# Shaping an antibody against a PASTA domain protein

We start with an antibody Fv that has no reliably predicted position on its target, a PASTA domain-containing protein from Eubacteriales. None of these antibodies has been made or tested; structures and binding effects alike are computed.

The target sequence: MVNMPNVLGMRLEDALAECRAQGVEPEIVMTLPPKGREQGTIRVIRAKEGVLTVSRFEDELSPVVQ

The starting design: VH: QVQLVQSGAEVRKPGASVKVSCKASGDGFRLKAYSWVRQAPGQGLEWMGGILPILGKANYAQAFQGRVTITANESTSTAYMELSSLRSEDTAIYYCARSLTPGYSNAYWGAGTLVTVSS VL: DIQMTQSPSTLSASIGDRVTITCRASEGVLRFLAWYQQKPGKAPKLLIYKASTLQSGAPSRFSGSGSGTDFTLTISSLQPDDFATYYCQQSRTTPWTFGGGTKLEIK

Folding the sequences together gives this model.
Amino acid sequence: MVNMPNVLGMRLEDALAECRAQGVEPEIVMTLPPKGREQGTIRVIRAKEGVLTVSRFEDELSPVVQ
Amino acid sequence: QVQLVQSGAEVRKPGASVKVSCKASGDGFRLKAYSWVRQAPGQGLEWMGGILPILGKANYAQAFQGRVTITANESTSTAYMELSSLRSEDTAIYYCARSLTPGYSNAYWGAGTLVTVSS
Amino acid sequence: DIQMTQSPSTLSASIGDRVTITCRASEGVLRFLAWYQQKPGKAPKLLIYKASTLQSGAPSRFSGSGSGTDFTLTISSLQPDDFATYYCQQSRTTPWTFGGGTKLEIK
């Protein structure tokens, strides 16, 4: 059983860094964007059973202000 | 089943550049990490750098920083390594390898490309 | 850079022997450690990854152990096909350095 770190919503490269820090070696699976999108940030949409499921999203442009 | 087919042997003079290709068969090219590893005659294995095509970023060993460029073309499922400012010490077999998971162990290896640097 | 020190550099052993090859990392690499076998004129072949996981198709006489800095590759009963050079590699931190290799010679 592979315990996945909490990486939901992270950019893929940040999620991989966290997995590496936790000693987890995930497989990556990508969902195809409906429109064949080639731009935007790749983010984790599911992290279970040793697998990161990712998809491509538009980047956030308005960060949260405290 | 993954096969890695590398370009053919090269002969170069010192100061020149060489670009070696590695064409991957099978699905998932952009989601797997590709490494370049060289082996000089009678010597051990030396990691040069690697790339995860979907991220488009390459990492390089410091010994090669500034001389090596690693790229990937997703439409042709081909990884490339270009080494510039060649020296006779760069004579080696250059392997491409594909990991089981990003940045981890290399389960699949090309047959290697001999690069000879001689005056 | 993380330095990987293999020992011994050369090992002579007889068919049927239990063989142990060691690999020491200059800093902790968790379990991000692989073992490869290479025969002359051939590409390296993955035997063990994640320190102790046997690669599909590798003979069950091979096993790996260790974590952090100290790792071992064990061949439980040496066979003629095991005559080769063995390398460890860490993949915790780039550059993903190899050990210097251990040449296993069959006596």

Numbering runs sequentially along each chain, and residues without a chain label are the target's. Each round mutates the baseline, our best design so far.

## Round 1: heavy-chain L31F, light-chain F32Y and K50I

We enlarge a leucine, give a phenylalanine a hydroxyl and remove a lysine's charge. None has contacts we can assign. So, against the baseline, this variant is predicted to bind more weakly. Its placement is also uncertain, leaving no structural explanation.

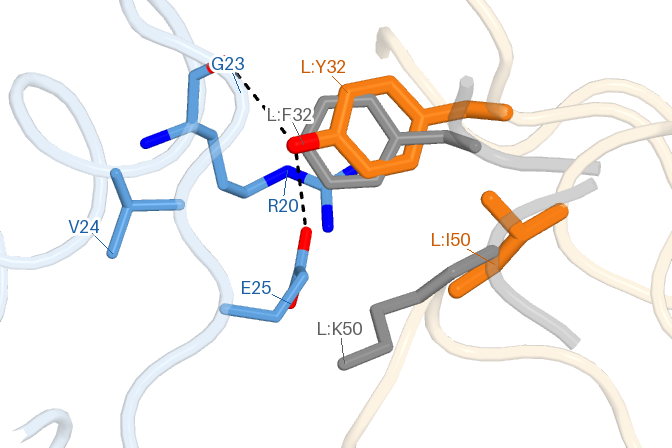
Light-chain F32Y and K50I near R20 and E25, with old side chains gray, new ones orange and target residues blue. Only one of the repeated predictions is pictured each time, with dashes for its possible hydrogen bonds; the discussion ignores those that don't recur across predictions.

## Round 2: heavy-chain P102A and Y104E

In CDR-H3, whose contacts are unknown, we relax a proline and swap a ring for an acid. The model says this likely has little effect on binding. No dependable placement emerges, and we keep the starting design.

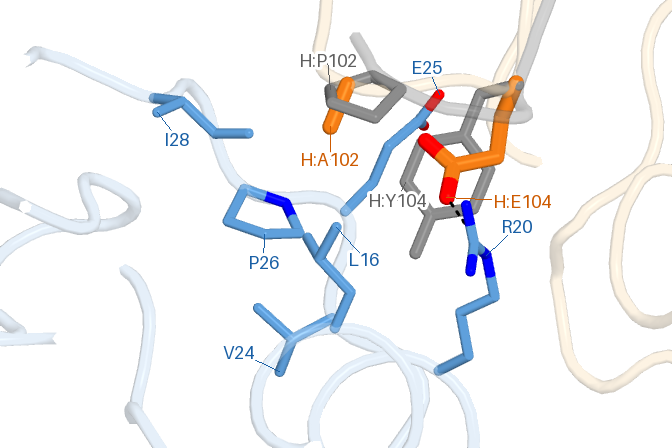
Heavy-chain P102A and Y104E, with L16, R20, E25 and I28.

## Round 3: heavy-chain I54N and G103R

Still without known contacts, we make a CDR-H2 isoleucine polar and a CDR-H3 glycine large and positive. Predicted binding is judged worse than the baseline's. The complex remains too uncertain to say why.

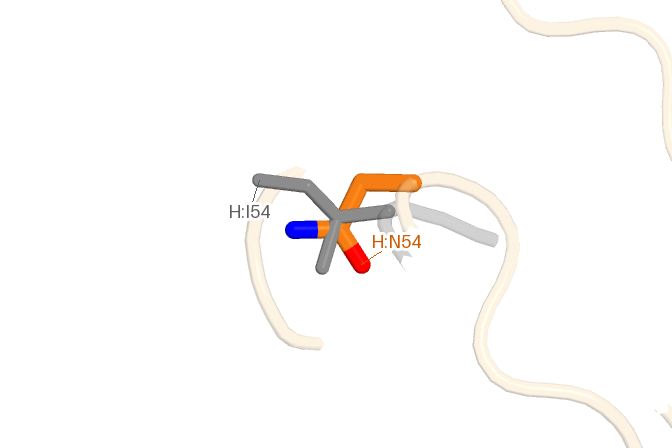
Heavy-chain I54N, with the old binder laid onto the new pose and no target residue close enough to draw.

## Round 4: heavy-chain R30S and G103S, light-chain R92K

Two arginines and that same glycine change, all without assigned partners. Our calculations indicate that these mutations favor complex formation, so we carry them forward.

Now we can read an interface. Heavy-chain S103 rests against E25, light-chain K92 grazes R20, and heavy-chain S30 has no consistent partner. A small polar residue may suit the acidic E25, though any of the three could be responsible.

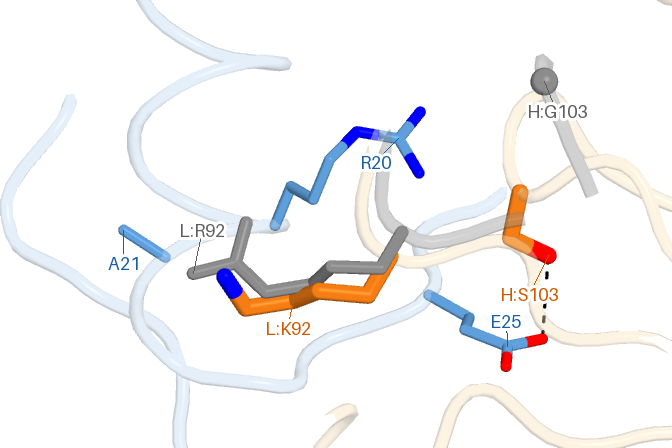
Heavy-chain G103S and light-chain R92K, with R20, A21 and E25.

## Round 5: heavy-chain K32W and I54T

The lysine has no regular contact, while the isoleucine lies against M30 and I42. The variant's predicted affinity is far lower than the baseline's, and its position becomes uncertain. Threonine, smaller and more polar, probably serves that hydrophobic patch poorly, although the bulky tryptophan could also interfere.

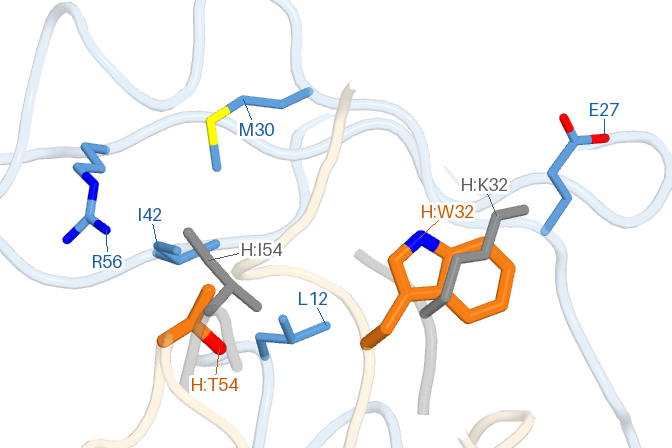
Heavy-chain K32W and I54T, with E27, M30 and I42.

## Round 6: heavy-chain T101P and P102N

Here the loop's proline effectively moves back one place. The old threonine touches P26, and the old proline touches L16 and I28. So, against the baseline, the variant is predicted to bind tighter, and we adopt it.

Heavy-chain P101 sits against E27, while heavy-chain N102 skims E25, P26 and E27. The backbone of heavy-chain Y104 gains a hydrogen bond to E25. Because proline restricts the backbone, moving it may reshape the loop around that glutamate.

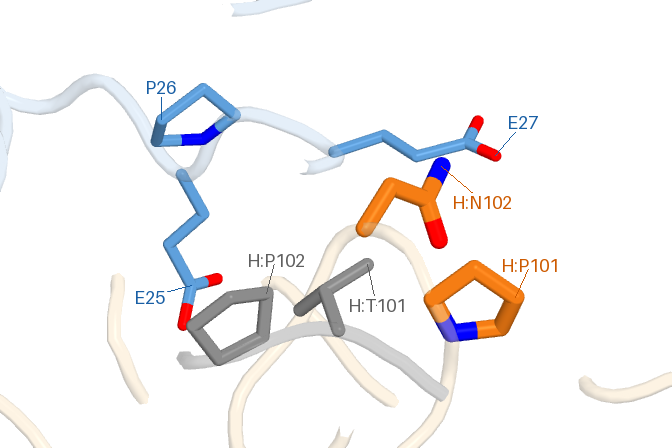
Heavy-chain T101P and P102N beside E25, P26 and E27, with the old binder laid onto the new pose.

## Round 7: heavy-chain S103P, light-chain L30Q

By now the serine hydrogen-bonds to E25, and the leucine brushes R20, A21 and G23. From what the model says, these mutations likely diminish binding.

The proline only grazes R20 and E25, and the glutamine R20 and A21. Heavy-chain P101 shifts from E27 to I28, heavy-chain N102 bonds to L16's backbone, and light-chain F32 leaves V24 and E25. Proline cannot donate a hydrogen bond, so a looser hold on E25 is a plausible cause.

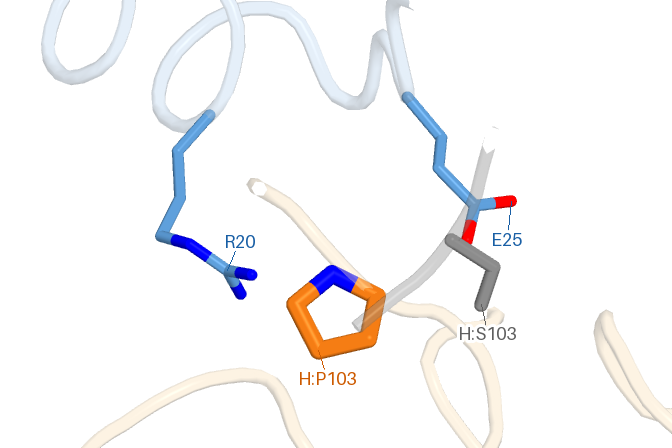
Heavy-chain S103P, with R20 and E25.

## Round 8: heavy-chain K32R, light-chain L30M

These are conservative swaps of a lysine lacking a steady partner and the leucine beside R20, A21 and G23. Computed binding is judged better, making this our baseline.

The arginine just reaches E27 and I28, and the methionine keeps the leucine's faint contacts. A longer positive side chain near E27 may help, but such light touches explain little.

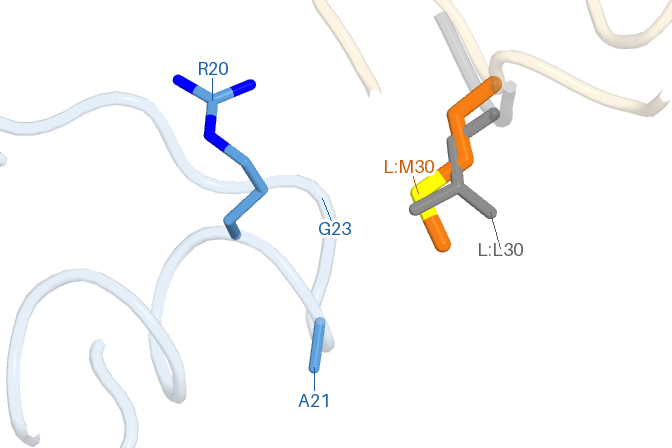
Light-chain L30M, with R20, A21 and G23.

## Round 9: heavy-chain R32Q and L52I

We replace that arginine, at the edge of E27 and I28, and a leucine lightly touching L16 and I28. Our calculations indicate that the pair disfavors complex formation. Neither replacement keeps a steady contact, suggesting that at least one of these marginal positions contributes through charge or shape.

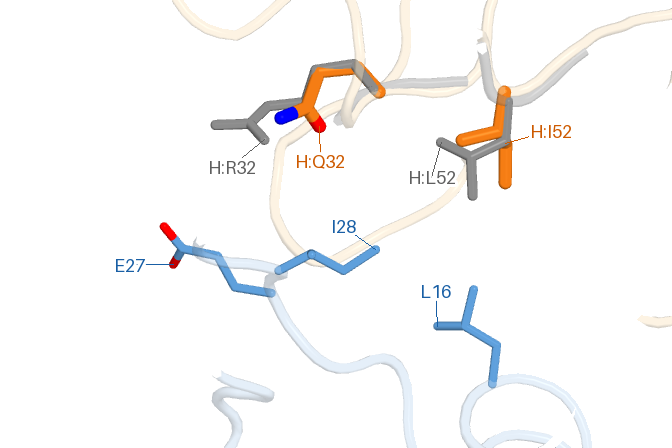
Heavy-chain R32Q and L52I, with L16, E27 and I28.

## Round 10: heavy-chain K57R, S103L and Y104F

The lysine forms a salt bridge with E13. The serine and the tyrosine's backbone both bond to E25, and the tyrosine also leans on R20. Predicted affinity for this variant is lower.

Arginine preserves the bridge, leucine meets L16 and I28, and phenylalanine meets R20 and E25. Both hydrogen bonds to E25 disappear, and the added packing apparently fails to compensate.

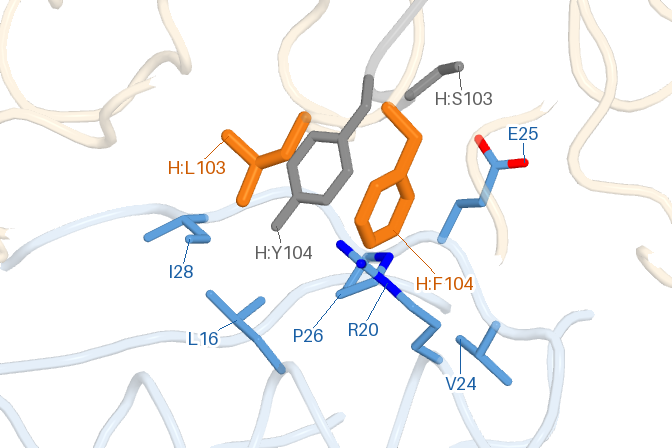
Heavy-chain S103L and Y104F, with L16, R20, E25 and I28.

## Round 11: heavy-chain R32M and Y104R

We neutralize the arginine near E27 and I28, and put a positive charge in place of the tyrosine contacting R20 and E25. Against the baseline, the variant is predicted to bind far more weakly. It cannot be placed reliably, so repulsion from R20 and lost attraction to E27 are only guesses.

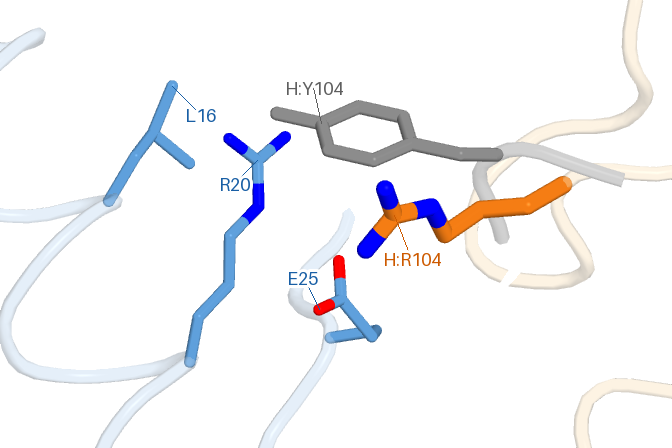
Heavy-chain Y104R, with L16, R20 and E25.

## Round 12: heavy-chain L31F and S103G

The leucine nestles against I28 and M30, and the serine bonds to E25. According to the model, this pair likely diminishes binding.

Phenylalanine keeps the leucine's partners, but glycine merely skims E25 and P26. Heavy-chain Y104 also loses its backbone bond to E25. That points toward the missing serine, although the larger ring may share the blame.

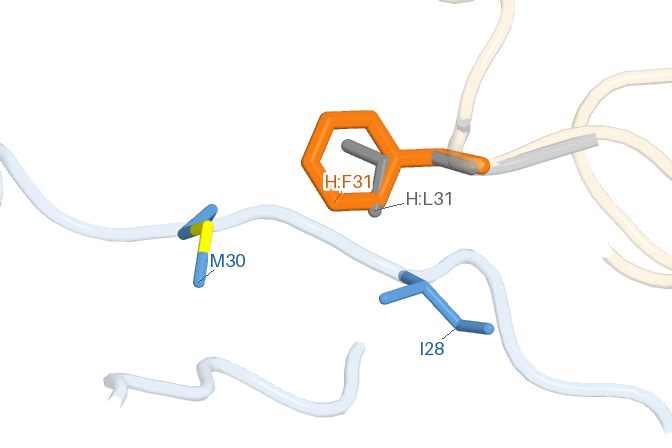
Heavy-chain L31F, with I28 and M30.

## Round 13: heavy-chain L52A, light-chain M30F

We trim the leucine bordering L16 and I28, and enlarge the methionine bordering R20, A21 and G23. Modelled binding is judged worse.

Alanine loses contact, while phenylalanine settles on Q22 and G23. Heavy-chain I54 adds L12, and light-chain K50 bonds to E25's backbone. Perhaps losing the leucine outweighs these gains, consistent with round 9, but the contacts leave it open.

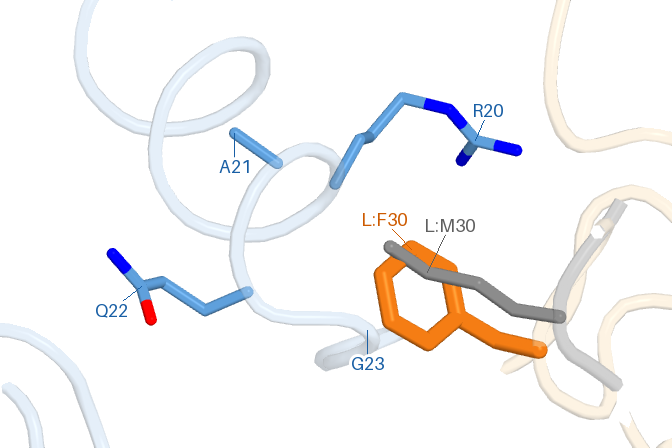
Light-chain M30F, with R20, A21, Q22 and G23.

## Round 14: heavy-chain S103R and Y104T

Both old residues hydrogen-bond to E25, and the tyrosine also touches R20. Our calculations indicate that replacing them disfavors complex formation.

The new arginine bonds through its backbone to R20, bonds to P26's backbone and touches I28, but brings its positive charge near R20's. Threonine simply rests on E25. Repulsion and the lost E25 bonds may both count against the variant.

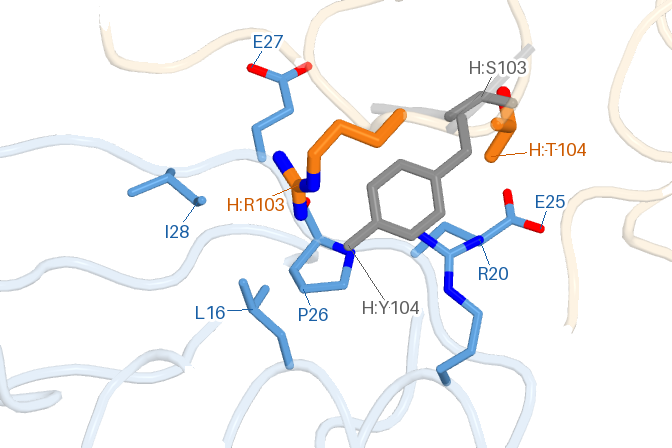
Heavy-chain S103R and Y104T, with R20, E25, P26 and I28.

## Round 15: light-chain F32L and P95V

The phenylalanine spreads across R20, G23, V24 and E25, while the proline has no lasting target contact. The variant's predicted affinity is higher, and we keep both mutations.

Leucine covers G23 and E25, and valine still lacks a partner. Light-chain M30 closes onto Q22 and G23, heavy-chain Y104 moves its packing from R20 to E25, and light-chain S91 loses a backbone bond to R20. The smaller leucine may let its neighbors settle, or the valine may act indirectly through CDR-L3.

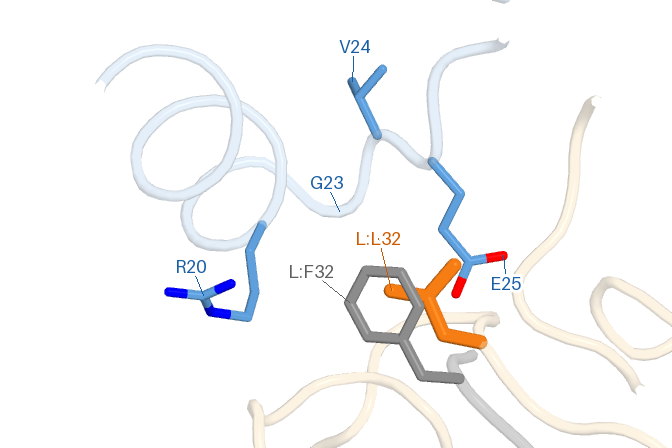
Light-chain F32L, with R20, G23, V24 and E25.

## The resulting design

Our best design combines heavy-chain R30S, K32R, T101P, P102N and G103S with light-chain L30M, F32L, R92K and P95V. It is predicted to bind far better than the start, with moderate confidence in its interface.

Its sequence: VH: QVQLVQSGAEVRKPGASVKVSCKASGDGFSLRAYSWVRQAPGQGLEWMGGILPILGKANYAQAFQGRVTITANESTSTAYMELSSLRSEDTAIYYCARSLPNSYSNAYWGAGTLVTVSS VL: DIQMTQSPSTLSASIGDRVTITCRASEGVMRLLAWYQQKPGKAPKLLIYKASTLQSGAPSRFSGSGSGTDFTLTISSLQPDDFATYYCQQSKTTVWTFGGGTKLEIK

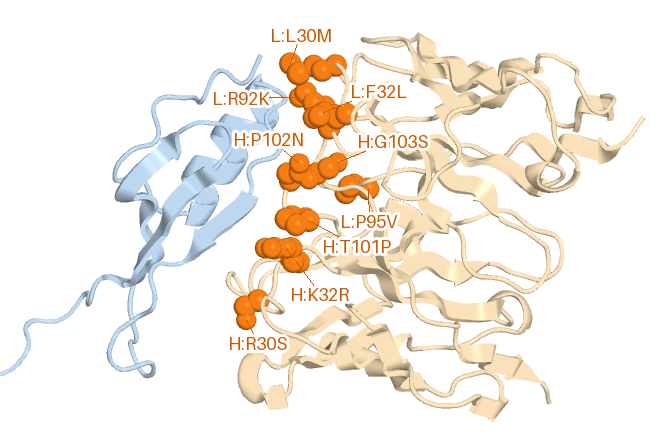
The whole final complex, target pale blue and binder pale orange, with side chains that differ from the start as orange spheres.

## What this target wants

Because mutations always come in groups here, lessons about single positions are inferences. The predictions favor hydrogen-bond donors around E25: small hydroxyls at heavy-chain S103 and light-chain S91, plus the backbone of heavy-chain Y104, with heavy-chain P101 alongside on E27.

They also favor aliphatic packing: heavy-chain L31 on I28 and M30, heavy-chain I54 on M30 and I42, heavy-chain L55 on L12 and E13, and light-chain M30 and L32 around G23. Positive side chains fit at heavy-chain K57, paired with E13, and heavy-chain R32, near E27. Light-chain K92 bonds to R20's backbone, while light-chain T94 rests on that residue.

The predictions disfavor trading the E25 hydrogen bonds for bulk, placing arginine near R20 at heavy-chain 103 or 104, making heavy-chain 54 polar, or replacing the leucines at heavy-chain 31 and 52.